# Minibinder design review: Methanomicrobiales thioredoxin

The target is thioredoxin from Methanomicrobiales.

Target sequence: MAVKVISFYQEGCMGCEEQTPILREAEKDLGIKIEEIDAVKNPEYIKKYNLRVTPTTIVFDGDEVRERMEGLVHREDLEAAIRRHLTEPLPR

Starting binder: PSEKEFEEAHEDVDWDKMENFMPLMPSLFGDEELEKAYEKLMKESKSPKEGMKAFFKELKKFKKKDPKKYKKILKEIIKVLKNFSKKKNQ

Modelled complex:
């Protein structure tokens, strides 16, 4: 099973604008990819993941939600949440 | 952004598709009072269409108080309404 991280956002959302550079830092630190999905352009995900605020960042293991972070998440907390579900060290 | 642009976009929305998005709209405001006003008006209104129009009336009160915030939020609302246009969501 592979860890997947998706951050749902909206254009013009201030918290989302602040979240993006933090996601990029986490990608570099962990050697992973964090997908960003525009909730307005992909509204089917709103009901599927019960999105109530943007940004919302979800850590998946396969099809299962393991972490759900609503609102702006700072780098230390974001990386800790992702690390809890990594099964092997990522290449850097 | 203008009141006319809001009215035109508002009338062209596919409200069935827009309804699932309505809870996320306040994330665009950056203002706790407007977020609470939106939630109250959506809860009190008989439809999302009426709720959004009622919220626009509330937002207009910000025009004199904080015109930059008014313009920013209105621009973002119009952008979302156009994304859920009946023509675009066919």
């Amino acid at each position: 099973m592979a860890v997947k991280v998706i951050s749902f956002y909206q254009e013009g959302c201030m918290g989302c604008e602040e979240q993006t550079p933090i996601l990029r830092e986490a990608e570099k630190d962990l050697g992973i990819k964090i997908e960003e999905i525009d909730a307005v352009k992909n509204p089917e995900y709103i009901k599927k993941y019960n999105l109530r605020v943007t940004p919302t960042t979800i850590v998946f293991d396969g099809d299962e939600v393991r972490e759900r972070m609503e609102g702006l998440v700072h780098r230390e907390d974001l990386e800790a949440a992702i690390r809890r579900h990594l099964t092997e060290p990522l290449p850097r | 952004p203008s009141e006319k642009e809001f009215e035109e976009a508002h009338e062209d929305v596919d409200w069935d598709k827009m309804e699932n998005f309505m809870p996320l709209m306040p994330s665009l405001f950056g203002d706790e009072e407007l977020e609470k006003a939106y939630e109250k008006l959506m809860k009190e209104s008989k439809s999302p269409k009426e709720g959004m129009k009622a919220f626009f009336k509330e937002l207009k009160k910000f025009k004199k108080k904080d015109p930059k915030k008014y313009k920013k939020i209105l621009k973002e609302i119009i952008k979302v309404l156009k994304n859920f246009s009946k023509k675009k969501n066919q």

All structures, and the effects of each swap, are computed rather than measured.

## Step 1: Asn20Asp

Should the binder carry Asn20Asp, its affinity is predicted to rise. In binder helix 2, Asn20 only grazes target Ile46, whereas Asp20 lies against target Lys47 and forms a salt bridge with it. Pairing opposite charges plausibly explains the gain, and the swap enters the baseline.

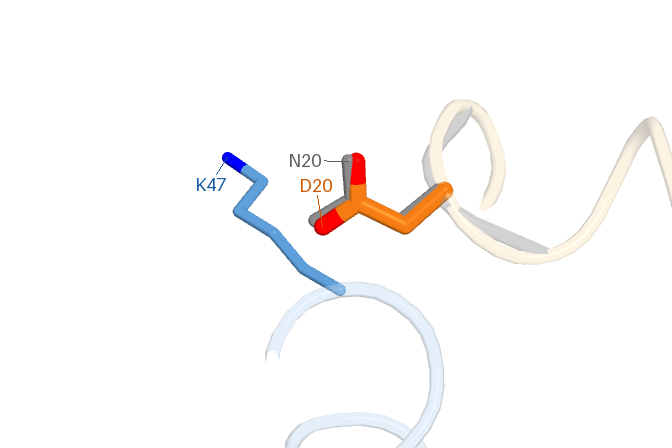
Asn20Asp beside target Lys47, with the old side chain gray, the new one orange and the target blue. These views use one predicted model apiece and draw its polar contacts as dashes; the discussion ignores those that don't recur across predictions.

## Step 2: Lys72Arg + Glu76Asn

Given Lys72Arg + Glu76Asn, predicted binding rises. In helix 5, Lys72's hydrogen bond to the target's Gly12 backbone gives way to a faint contact between Arg72 and target Met14. Position 76 brushes target Glu11 and Gly12 either way. Removing a negative charge near Glu11 may help, but neither swap is isolated. Both carry forward.

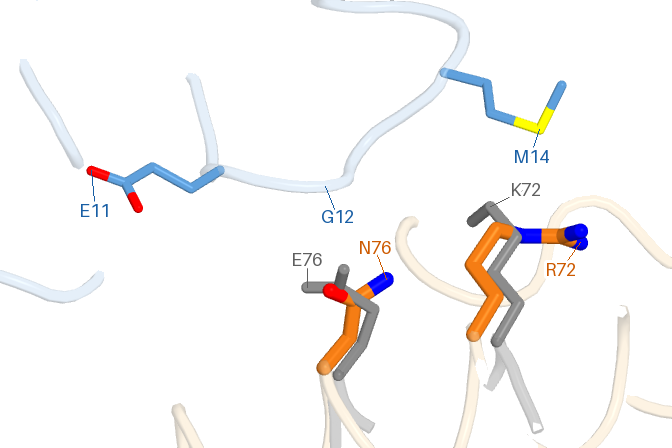
Lys72Arg + Glu76Asn with target Glu11, Gly12 and Met14.

## Step 3: Leu24Glu

After Leu24Glu, the interface is predicted to be far less stable. Leu24, in helix 2, makes a backbone hydrogen bond with target Gln10 and nestles among target Ile46, Leu51, Arg52, Val53 and Thr54. The variant cannot be placed reliably, probably because burying a charge in this largely nonpolar site is costly. Leu24 stays.

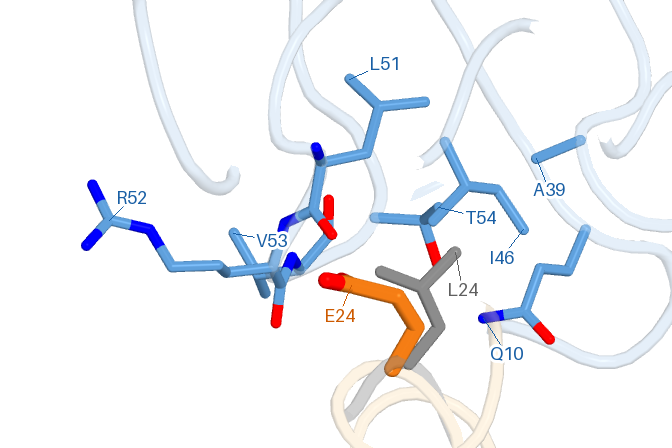
Leu24Glu laid onto the earlier pose, among target Gln10, Ile46 and Leu51 through Thr54.

## Step 4: Asp20Val

The Asp20Val variant's modelled engagement of the target persists about unchanged. Asp20 rests against target Lys47, while valine leans on target Ile46 instead. A hydrophobic contact seems able to replace the charged one, without improving on it. The baseline keeps Asp20.

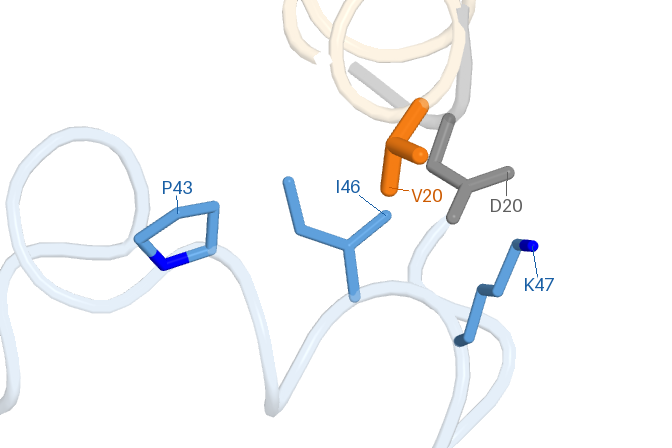
Asp20Val with target Pro43, Ile46 and Lys47.

## Step 5: Asn76Tyr + Asn83Leu

Following Asn76Tyr + Asn83Leu, the complex is predicted to be less stable. Tyr76 presses on target Glu11 and Gly12, which asparagine only skims. Further along helix 5, Leu83 still meets target Val40 but cannot make Asn83's hydrogen bond to its backbone. Either the added bulk or the lost bond could be responsible, and both swaps are dropped.

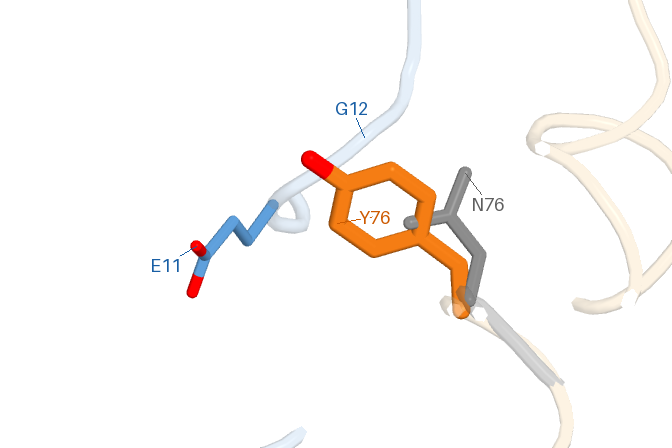
Asn76Tyr beside target Glu11 and Gly12.

## Step 6: Asn76His + Lys79Asn

The complex bearing Asn76His + Lys79Asn is expected to be looser than the baseline's. His76 settles against target Gly12, but helix 5 loses the salt bridge from Lys79 to target Glu11, and Asn79 finds no lasting partner. The missing charge pair is a likely cause, though histidine may contribute. Neither swap is kept.

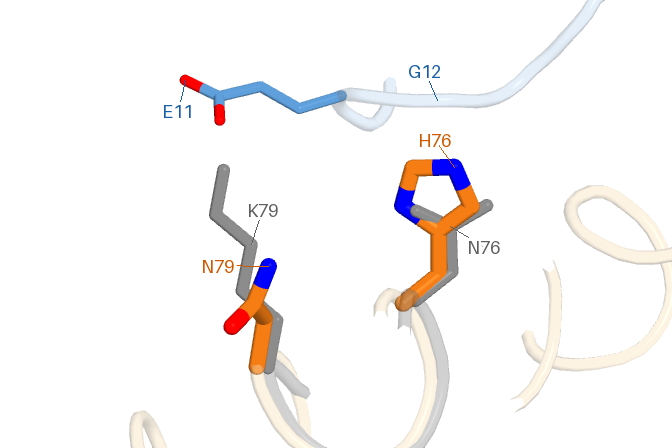
Asn76His + Lys79Asn with target Glu11 and Gly12.

## Step 7: Asn76Thr

Should the binder carry Asn76Thr, its predicted affinity falls sharply. Position 76 loses its light touch on target Glu11 and Gly12, and binder Leu28 also comes away from Gly12. Threonine branches close to the backbone and is a poor helix former, so it may disturb how both helices meet this loop. Asn76 remains.

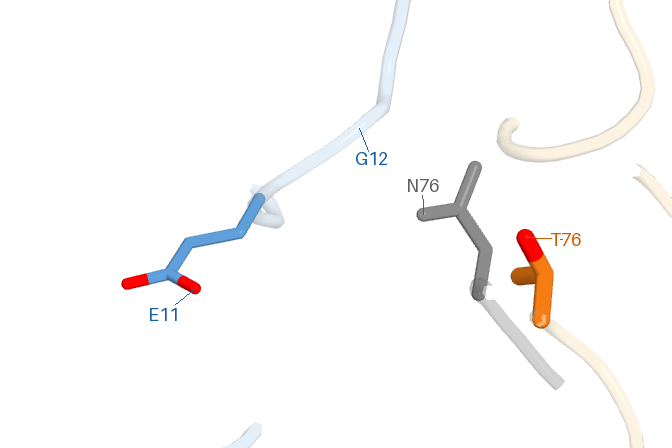
Asn76Thr near target Glu11 and Gly12.

## Step 8: Pro23Ala + Asn76Ser

Given Pro23Ala + Asn76Ser, computed binding drops. Position 23, in helix 2, still grazes target Arg52, and position 76 still grazes target Glu11 and Gly12. The contacts do not explain the loss, and the baseline stands.

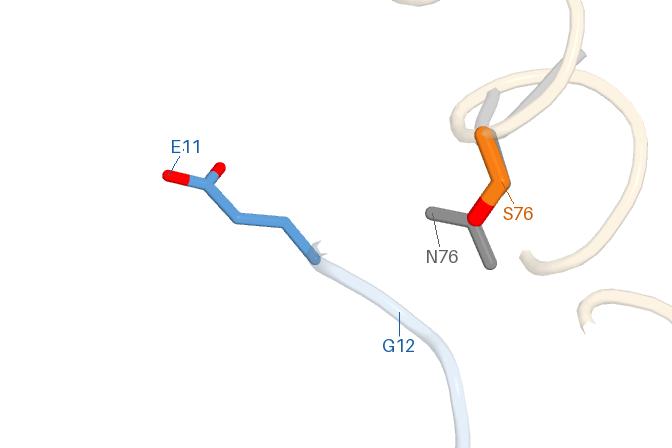
Asn76Ser near target Glu11 and Gly12.

## Step 9: Phe21Val + Asn83His

After Phe21Val + Asn83His, the modelled interface is far more stable. In helix 2, Val21 retains phenylalanine's contacts with target Val40 and Ile46 but no longer reaches target Gln10. His83 gives up the hydrogen bond to Val40's backbone and lies against both Val40 and target Lys41. A smaller hydrophobe at 21 may let the helix seat better, although this step cannot apportion the gain. Both swaps join the baseline.

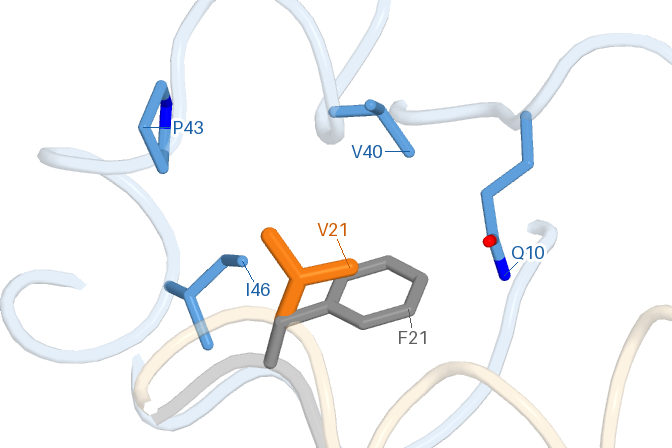
Phe21Val with target Gln10, Val40, Pro43 and Ile46.

## Step 10: Asp20Asn + Asn76Lys

With Asp20Asn + Asn76Lys, predicted engagement of the target wanes. Asn20 loses the salt bridge to target Lys47 and merely brushes target Pro43 and Ile46. In this baseline Asn76 sits against target Gly12 and hydrogen bonds to its backbone, as does Lys76. That points to position 20, without clearing the lysine. Both swaps are set aside.

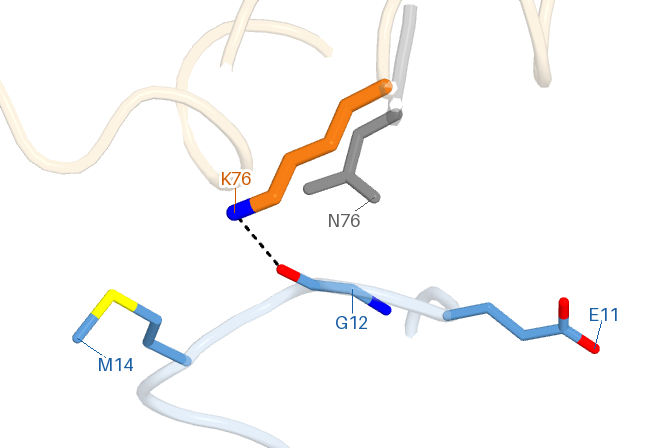
Asn76Lys with target Glu11, Gly12 and Met14.

## Step 11: Pro23Lys + Phe56Tyr

Following Pro23Lys + Phe56Tyr, the complex is predicted to be about equally stable. Lys23, like proline, only skims target Arg52, and position 56 in helix 4 has no persistent target contact in either form. Binder Asp20 gains contact with target Ile46, to no evident benefit. The baseline is unchanged.

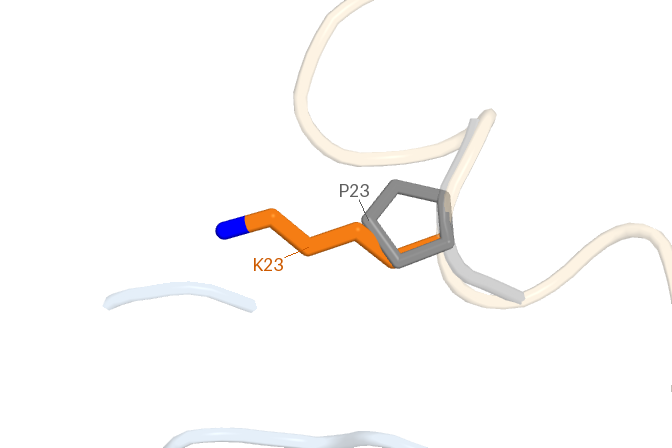
Pro23Lys, with no target residue close enough to draw.

## Step 12: Leu28Ser + Asn76Tyr

The complex bearing Leu28Ser + Asn76Tyr is expected to be far looser than the baseline's. Leu28, in helix 2, covers target Gln10, Gly12 and Cys13. Serine rests only on Gly12, while hydrogen bonding to the target backbone at Glu11 and Cys13. Tyr76 trades the Gly12 bond for one to Gln10, and binder His83 leaves target Val40. The new hydrogen bonds apparently cannot repay the lost packing, and neither swap survives.

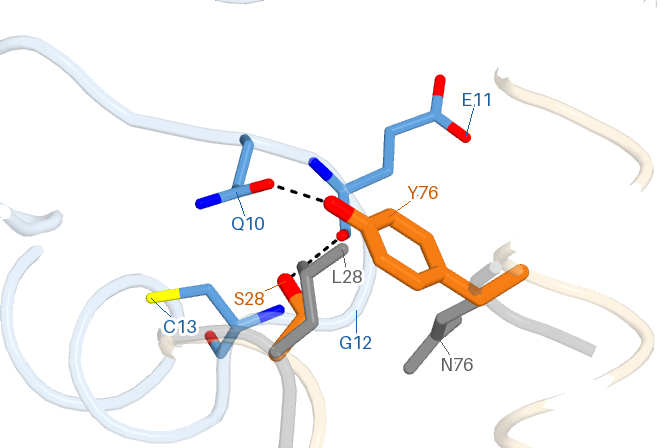
Leu28Ser + Asn76Tyr with target Gln10 through Cys13.

## Step 13: Leu24Tyr + His83Trp

Should the binder carry Leu24Tyr + His83Trp, its predicted affinity falls steeply. Leu24 fills the site around target Ile46 and Leu51, and His83 meets target Val40 and Lys41, but the variant has no dependable bound arrangement. Tyrosine may be too large and polar for a site that also rejects glutamate, though tryptophan could share the blame. Both are discarded.

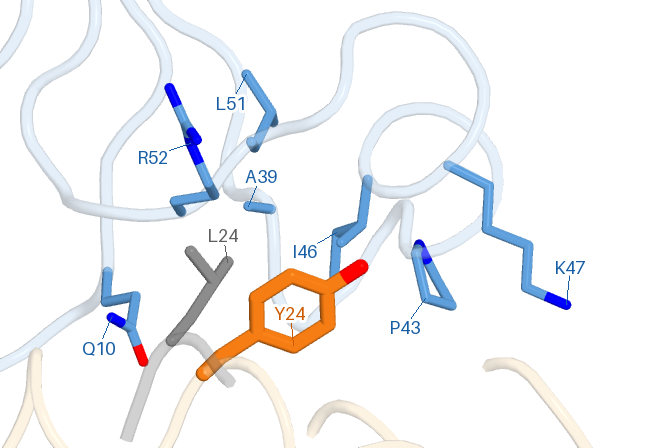
Leu24Tyr laid onto the earlier pose, near target Gln10, Ile46, Leu51 and Arg52.

## Step 14: Lys4Glu + His83Asn

Given Lys4Glu + His83Asn, predicted binding stays roughly level. Position 4, in helix 1, makes no sustained target contact either way. Asn83 keeps target Val40 but loses target Lys41. Histidine thus looks dispensable, suggesting that Val21 supplies much of the gain in step 9. The baseline keeps Lys4 and His83.

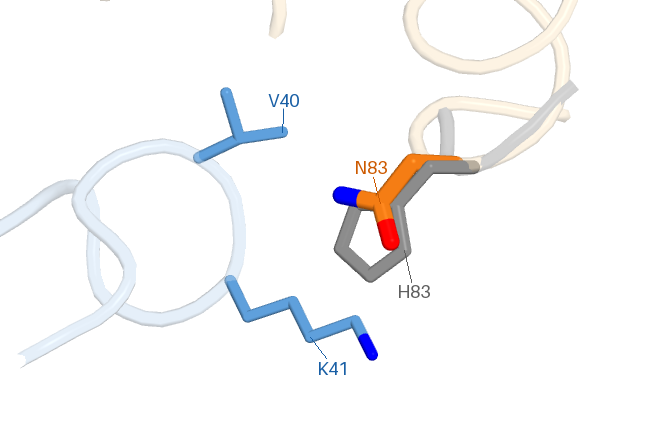
His83Asn beside target Val40 and Lys41.

## Step 15: Lys61Arg

After Lys61Arg, the modelled interface is about as stable as before. The swap preserves a positive charge in helix 4, where neither side chain holds a contact with the target. It is not adopted.

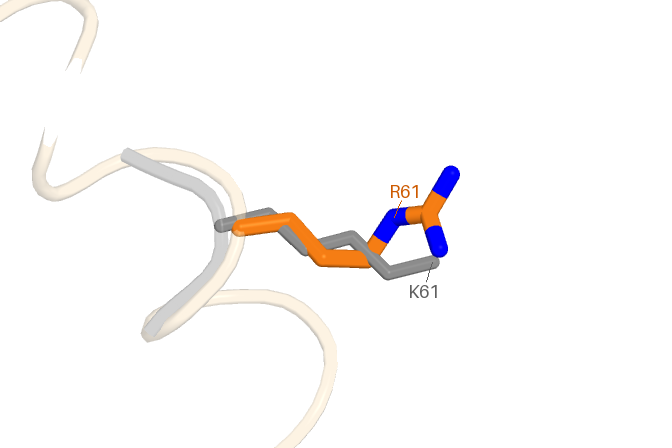
Lys61Arg, with no target residue near enough to show.

## Step 16: Asp20Asn + Val21Phe

With Asp20Asn + Val21Phe, computed engagement of the target wanes. Asn20 exchanges the salt bridge with target Lys47 for contact with target Ile46. Phe21 again reaches target Gln10 alongside Val40 and Ile46, and binder His83 gains a hydrogen bond to the Val40 backbone. These additions apparently do not offset the lost charge, the returning bulk, or both. The baseline stands.

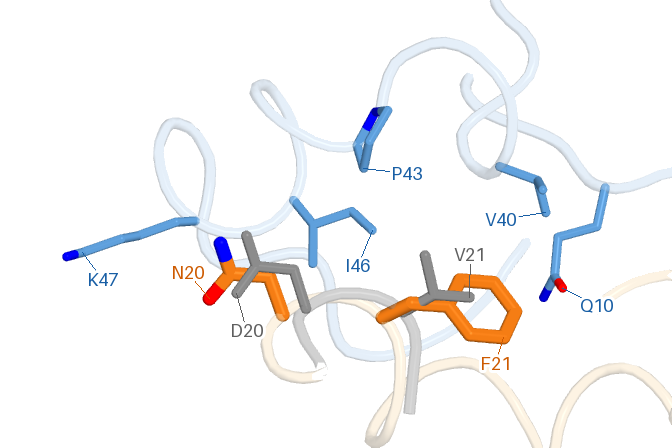
Asp20Asn + Val21Phe with target Gln10, Val40, Pro43, Ile46 and Lys47.

## Asn20Asp + Phe21Val + Lys72Arg + Glu76Asn + Asn83His

The best design is the baseline set in step 9. It is predicted to bind far better than the start, with a confidently modelled interface.

Final binder: PSEKEFEEAHEDVDWDKMEDVMPLMPSLFGDEELEKAYEKLMKESKSPKEGMKAFFKELKKFKKKDPKKYKRILKNIIKVLKHFSKKKNQ

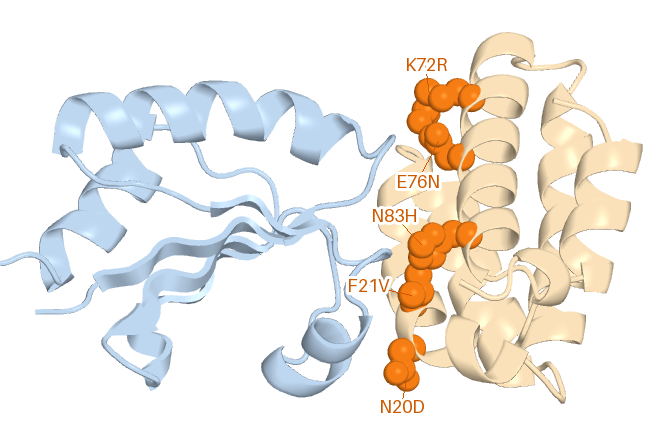
The final complex, with the target pale blue, the binder pale orange and side chains that differ from the start as orange spheres.

The predictions favor a hydrophobic face on binder helix 2: Leu24 in the site lined by target Ile46 and Leu51 through Thr54, compact Val21 against target Val40 and Ile46, and Leu28 over target Gln10, Gly12 and Cys13. Around it, they favor complementary charges, with binder Asp20 facing target Lys47 and binder Lys79 facing target Glu11, although valine serves about as well at 20 in an earlier baseline.

Beside target Gly12, they prefer binder Asn76. Every variant replacing it fares worse, though only threonine is tested alone. Binder position 83 accepts histidine or asparagine against target Val40, and binder Arg72 rests on target Met14. Binder Ser27 hydrogen bonds to the target's Thr54 backbone, and binder Val80 and Phe84 meet target Val40, but these three are never varied.

The swaps tried away from the interface bring no predicted gain. The predictions argue most strongly against glutamate at binder position 24 and threonine at 76 and, on the evidence of paired swaps, against a bulky aromatic at 24 or a small polar residue at 28.